Biochemist: One leucine on a strand of the target sits ringed by side chains from the starting binder, an 87-residue minibinder. The target is a prepilin-type cleavage/methylation domain-containing protein from Alphaproteobacteria.

The target reads: MILALGLILSLQAVTQARHAAAMAWEVRRAHTLLTHLMESAPRSFDEQQGDSDGFSWRVEVQLTGAERPVEVCRRSTTLTNIRSGRNYSAATLEACPPADPA

The binder starts as: SREFRRRFRALEKAFKVVDREFKKMERESPASRRKLRRLGRRLRALRRRHEGATEETLPRVAERLLRIMRESGLFSGPEDMAAALAA

Predicted starting complex, target first:
Amino acid sequence: MILALGLILSLQAVTQARHAAAMAWEVRRAHTLLTHLMESAPRSFDEQQGDSDGFSWRVEVQLTGAERPVEVCRRSTTLTNIRSGRNYSAATLEACPPADPA
Amino acid sequence: SREFRRRFRALEKAFKVVDREFKKMERESPASRRKLRRLGRRLRALRRRHEGATEETLPRVAERLLRIMRESGLFSGPEDMAAALAA
């Protein structure tokens, strides 16, 4: 009786540890991709999107207001884990890109 | 001058927008709260410099505002990116 309960509790602990490790790995991958996209995505009002490392990603720039000399934009990147649907995002404020490339 | 007053007022609006966005971002990413509050204090100090800005100093105020904005990056999602990667 006592040994069987100890085995059950140990299996539950191992399963919880494996789940936590998998989540930590996913978070690290998401952070790496978000950082890359925030640094490398073109500065444009055009939405950019793609798939990478099991994530669907999207980068967008939104005008939040203000006028010259500082036009304030918010650049947002969203990842969605394709299998799980979990969402991750990064955002920053920046000067707005030029209106339209010709 | 008329152009100075226009730029002065435009920058005043920018300060309001950035302040509003920082509060919004703080709600979206609680793990970034300390960082965004620190940036908010810098924003308020810079806003005071803006109140006394001259035609000569106004571009420098705008430059500093842009710097504060660039430092505003945050992450959201699974526990705010695992508490900023266990920072």

Structural biologist: That is the target's Leu93, which lies against the binder's first and third helices, while a short binder strand pairs with target residues Ser89 to Ala91. Every structure and every effect on binding here is computed, not measured.

Biochemist: Is predicted binding diminished in the F22A mutant?

Structural biologist: Yes, diminished. Phe22, in the binder's first helix, rests on the target's Leu93, which alanine hardly reaches. Binder Leu74 gains contact with target Ala91, but I infer that position 22 needs more hydrophobic bulk. The starting design remains the incumbent, our best so far.

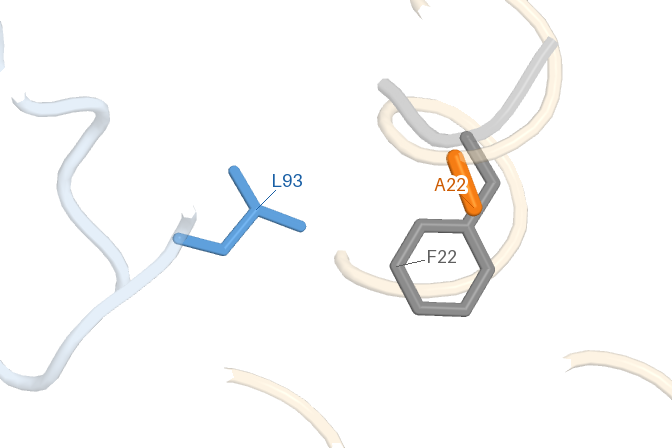
F22A beside the target's Leu93, with the old side chain gray, the new one orange and target residues blue. The close-ups each come from a single predicted structure, whose polar contacts are dashed; the text follows the consensus of the predictions, so the two can differ.

Biochemist: Does L66F do anything to binding at all?

Structural biologist: Yes, it is predicted to strengthen it. Leu66, in the binder's third helix, touches the target's Ala95; phenylalanine keeps that contact and reaches Val70 too. Binder Val17 also picks up target Ala66. The larger ring probably covers this hydrophobic patch better. This mutant becomes the incumbent.

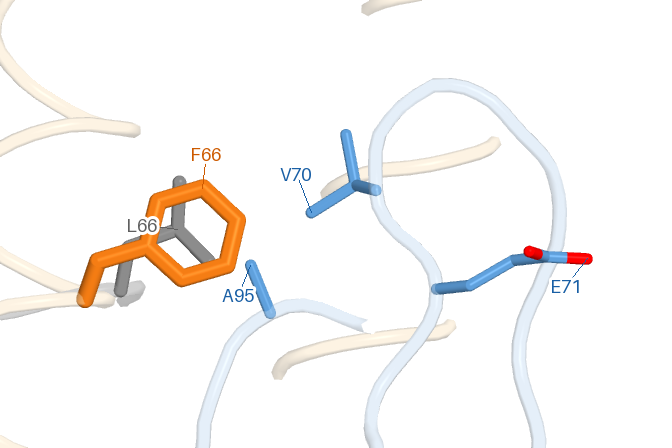
L66F with the target's Val70, Glu71 and Ala95.

Biochemist: Is A14W a poorer binder than the incumbent?

Structural biologist: Yes, a poorer one in the model. Ala14, in the first helix, sits against the target's Val70. Tryptophan touches target Ala66, Arg68, Pro69 and Val72 and hydrogen-bonds to the Val70 backbone, but the binder docks differently. The ring seems too large for the original fit, so alanine stays.

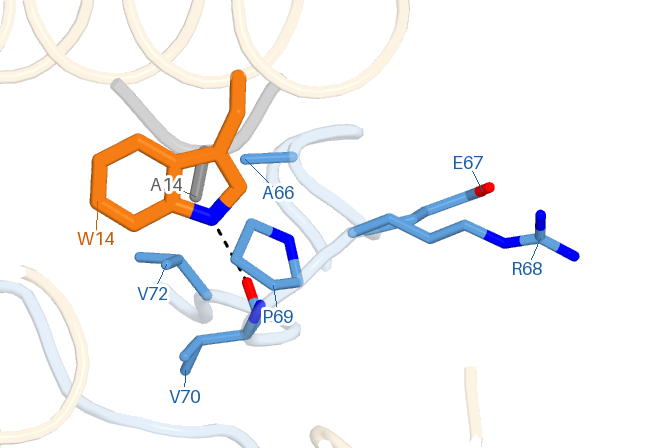
A14W with the target's Ala66, Glu67, Arg68, Pro69, Val70 and Val72.

Biochemist: Should I expect E21G to boost binding?

Structural biologist: No, expect a steep decline. Glu21, in the first helix, lies across the target's Thr64 and Leu93, and with glycine there is no reliable predicted arrangement of the complex. Losing the side chain plausibly removes packing and loosens the helix as well. We keep glutamate.

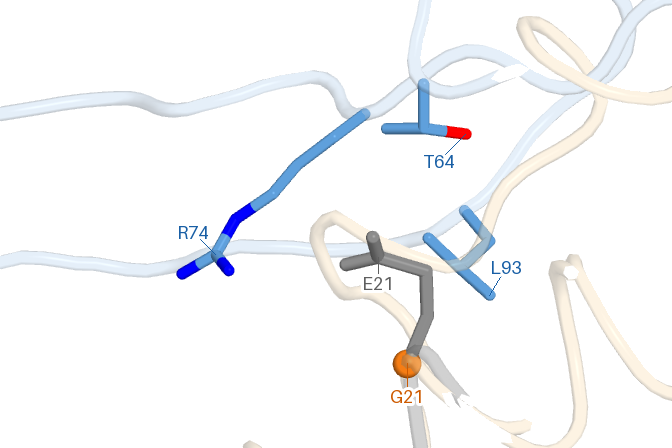
E21G laid onto the earlier design's pose, with the target's Thr64, Arg74 and Leu93.

Biochemist: Does S72P disrupt association with the target?

Structural biologist: No, predicted association is essentially unaffected. Ser72, in a binder loop, hydrogen-bonds to the target's Thr92 and the Leu93 backbone, whereas proline only grazes Ala91 and Thr92. Binder Met69 gains a backbone hydrogen bond with Leu93, and Met25 meets Thr92, which may compensate. The incumbent stands.

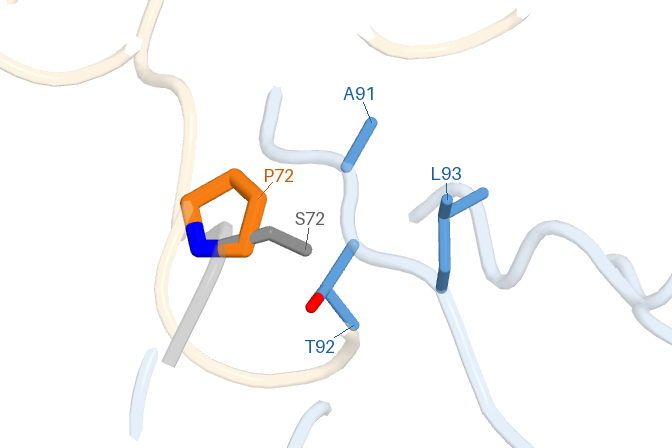
S72P with the target's Ala91, Thr92 and Leu93.

Biochemist: Is binding diminished with S76P?

Structural biologist: Yes, the prediction is weaker binding. Ser76, in the binder's strand, pairs backbone to backbone with the target's Ser89. Proline has no amide hydrogen to donate, which probably explains why that pairing goes. Binder Gly73 gains a hydrogen bond to target Thr92, but Pro78, Met81 and Leu85 lose the target's Tyr88, Leu34 and His31, respectively. Serine stays.

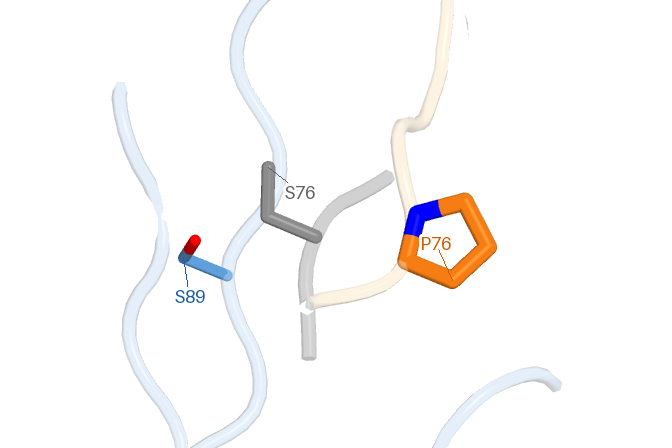
S76P with the target's Ser89.

Biochemist: Does R70F have any effect on binding?

Structural biologist: Yes, it weakens modelled binding greatly. Arg70, in the binder's third helix, only brushes the target's Thr92 and Leu93. Phenylalanine contacts target Glu39 and makes a backbone hydrogen bond to Thr92. Meanwhile binder Ala10 gains target Pro69, but Lys13, Val17 and Val18 lose target Ala66, Thr64 and Leu93, respectively. The new contacts may pull the first helix out of place. We drop the change.

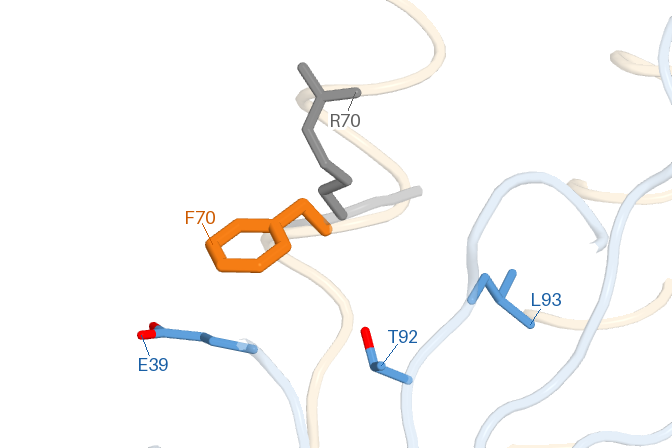
R70F with the target's Glu39, Thr92 and Leu93.

Biochemist: Is the F22M mutant a poorer binder than the incumbent?

Structural biologist: No, it is predicted to be equivalent. Methionine, like alanine, scarcely touches the target's Leu93, and binder Val18 loses that leucine too. Direct contact therefore doesn't explain why alanine fares worse; perhaps methionine's bulk supports the binder's own packing. Phe22 stays.

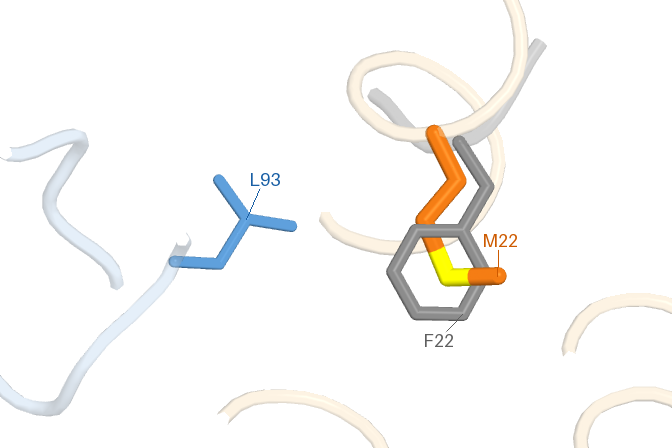
F22M with the target's Leu93.

Biochemist: Should I expect a boost from P78V?

Structural biologist: No, expect a large drop. Pro78, in the loop after the binder's strand, nestles against the target's Met23, Arg86 and Tyr88. With valine, the model finds no convincing placement for the binder. Valine is also hydrophobic, so I suspect proline's rigid ring matters for shaping the loop. The incumbent holds.

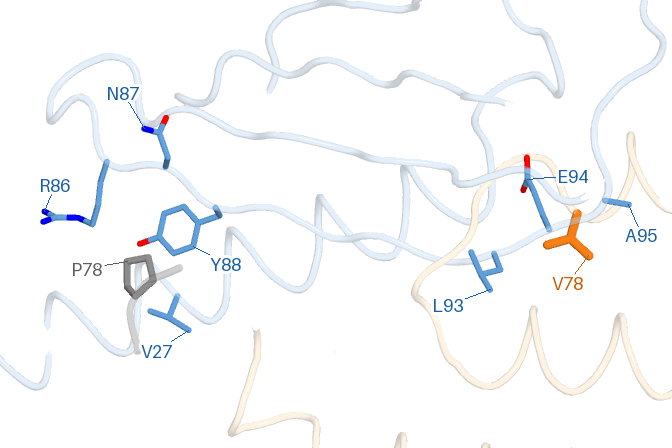
P78V laid onto the earlier design's pose, with target residues including Val27, Arg86, Asn87 and Tyr88.

Biochemist: Does L74V disrupt the association?

Structural biologist: No, association is predicted to be promoted. Leu74, in the binder's strand, touches the target's Ala91 and pairs with its backbone; valine keeps only the pairing. Beta-branched residues favor strands, which may steady it. Binder Lys24 also no longer sits near the like-charged target Arg74. This is the new incumbent.

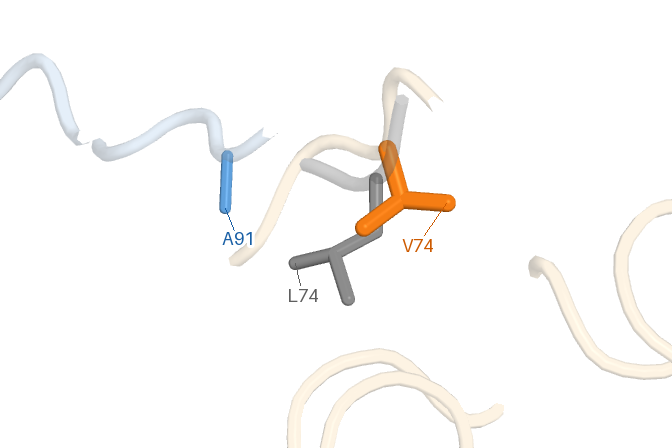
L74V with the target's Ala91.

Biochemist: Is binding diminished in the F8K mutant?

Structural biologist: No, it is undiminished in the prediction. Neither phenylalanine nor lysine at this first-helix position makes lasting contact with the target, which probably explains the indifference. The change isn't carried forward.

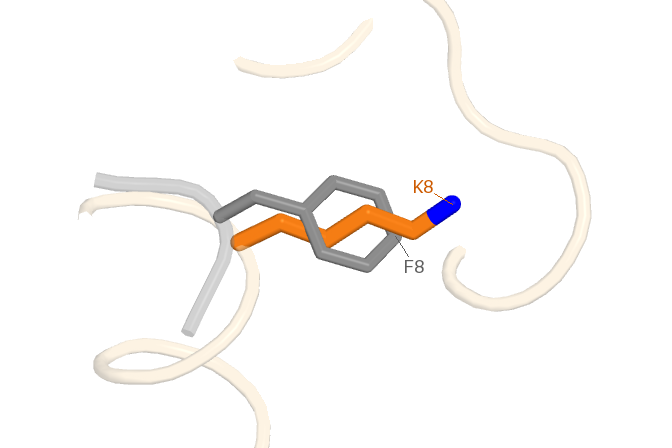
F8K, with no target residue close enough to be drawn.

Biochemist: Does R7L/G73F do anything to binding?

Structural biologist: Yes, the pair strengthens predicted binding. In the first helix, Leu7 lies on the target's Pro69, as arginine does. Gly73, in the loop before the binder's strand, barely meets target Ala91 and Thr92, whereas phenylalanine settles against Met38, Ala90 and Thr92. Binder Pro78 also picks up target Arg86. Extra hydrophobic burial is a plausible reason, but neither change appears alone, so I can't divide the credit. Both enter the incumbent.

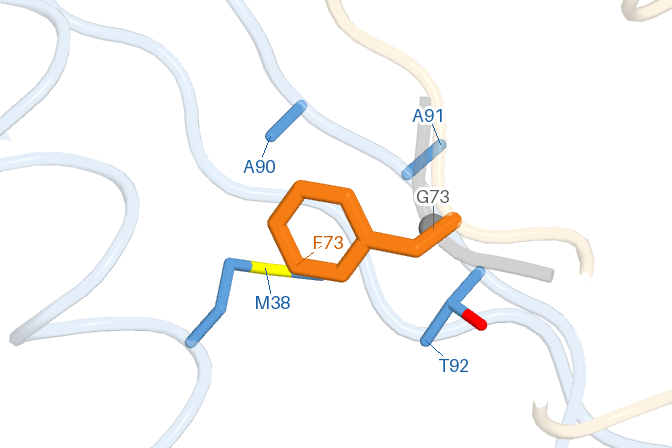
G73F with the target's Met38, Ala90, Ala91 and Thr92.

Biochemist: Is A10L/S76N a poorer binder than that incumbent?

Structural biologist: Yes, poorer by prediction. Ala10, in the first helix, touches the target's Val70, while leucine meets Glu67 instead. Binder Leu7 loses target Pro69, and Lys13 loses its packing against target Ala66 and Glu67. Asn76 keeps the backbone pairing with target Ser89. Crowding at the target's loop is my guess, though the two changes aren't separated. Neither is kept.

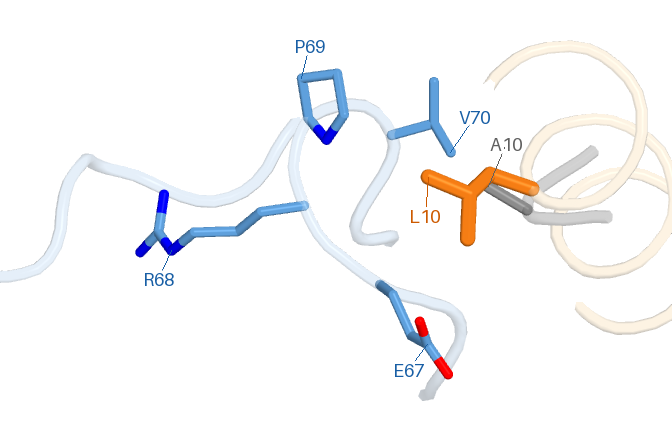
A10L with the target's Glu67, Arg68, Pro69 and Val70.

Biochemist: Should I expect L85Q to boost binding?

Structural biologist: No, expect little difference. Leu85, near the binder's C-terminus, leans on Arg28 and His31 of the target's helix, and glutamine keeps only His31. This edge apparently tolerates a polar side chain. Leucine stays.

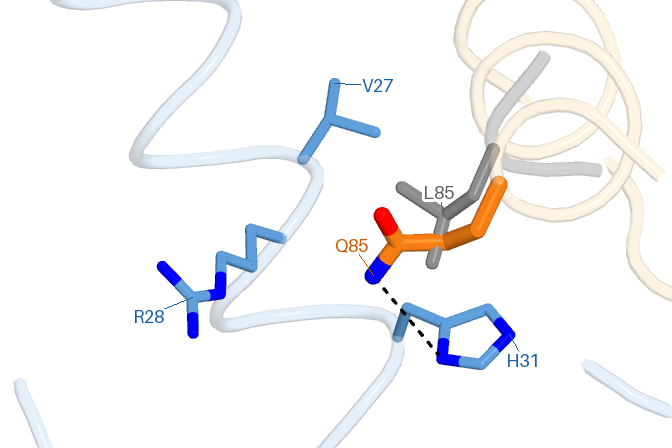
L85Q with the target's Val27, Arg28 and His31.

Biochemist: Does S76T disrupt the association?

Structural biologist: No, the computed association is much the same. Threonine preserves serine's backbone pairing with the target's Ser89, although binder Pro78 loses target Arg86. Set beside proline, this suggests that the backbone matters more here than the exact side chain. The incumbent is unchanged.

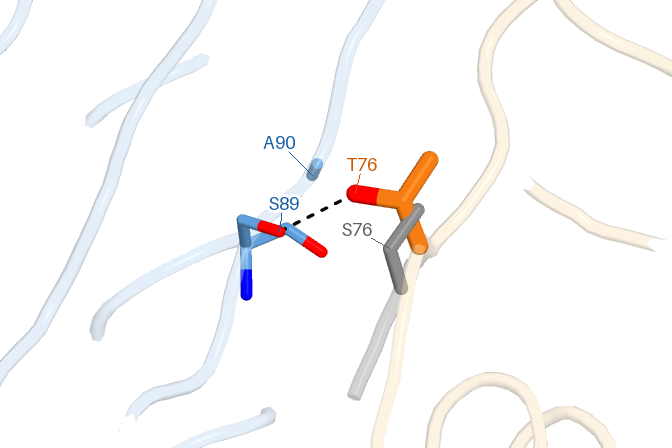
S76T with the target's Ser89 and Ala90.

Biochemist: Is binding diminished with M69A?

Structural biologist: No, predicted binding holds about level. Met69, in the third helix, spans the target's Val72, Leu93 and Glu94, and alanine retains only Leu93. Binder Val17 loses target Gly65 and Val72, but Phe66 gains target Glu71, Val72 and Glu94, perhaps filling in for the methionine. We keep Met69.

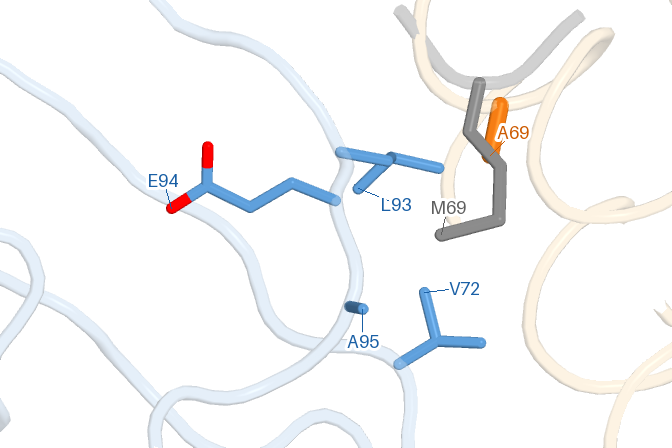
M69A with the target's Val72, Leu93, Glu94 and Ala95.

Biochemist: Does R20N do anything to binding at all?

Structural biologist: Not really, it's about neutral in the model. Arg20, in the first helix, hydrogen-bonds to the backbone of the target's Thr64. Asparagine makes no persistent contact, and binder Val17 loses target Ala66. That hydrogen bond seems dispensable, but the incumbent stays.

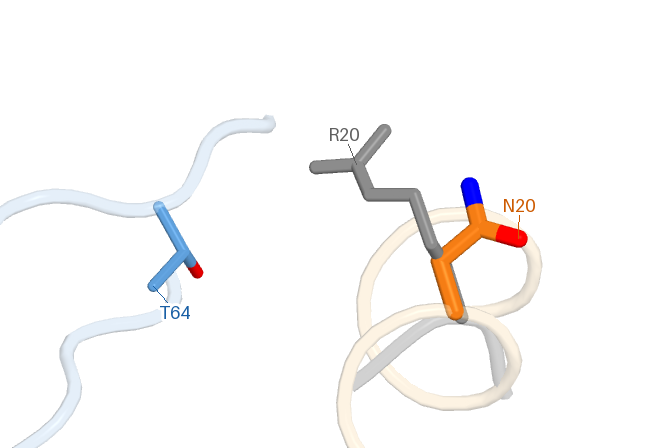
R20N with the target's Thr64.

Biochemist: Which design comes out best overall?

Structural biologist: The one carrying R7L/L66F/G73F/L74V, which is predicted to bind far better than the start, with a confidently modelled interface.

Its sequence is: SREFRRLFRALEKAFKVVDREFKKMERESPASRRKLRRLGRRLRALRRRHEGATEETLPRVAERLFRIMRESFVFSGPEDMAAALAA

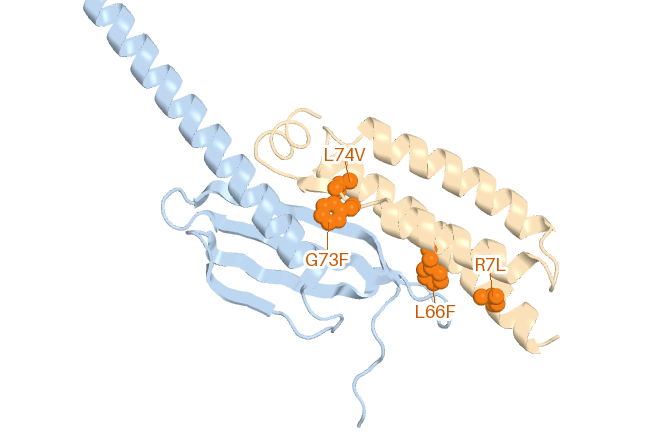
The whole final complex, with the target pale blue, the binder pale orange and the side chains that differ from the start as orange spheres.

Biochemist: So what does this target want from a binder?

Structural biologist: The predictions favor hydrophobic cover over the target's Val70, Val72, Leu93 and Ala95, supplied by the binder's first and third helices, with bulk at 22 and phenylalanine at 66. Binder Glu21 lies on target Thr64 and Leu93 and, in the final design, forms a salt bridge with target Arg74. Alanine suits binder position 14, and possibly 10, beside the target's loop.

They also favor a binder strand paired with target Ser89 and Ala91, with valine at 74 and an amide hydrogen available at 76. Binder Phe73 against target Met38 is favored together with Leu7. Beyond that, binder Pro78 sits on target Tyr88, while Phe75 and Met81 cover target His31 and Leu34.

Binder positions 8, 20, 69, 72 and 85 tolerate the changes tried. The predictions argue against tryptophan at 14, glycine at 21, alanine at 22, phenylalanine at 70, proline at 76 and valine at 78, and against new contacts that come at the expense of the existing fit.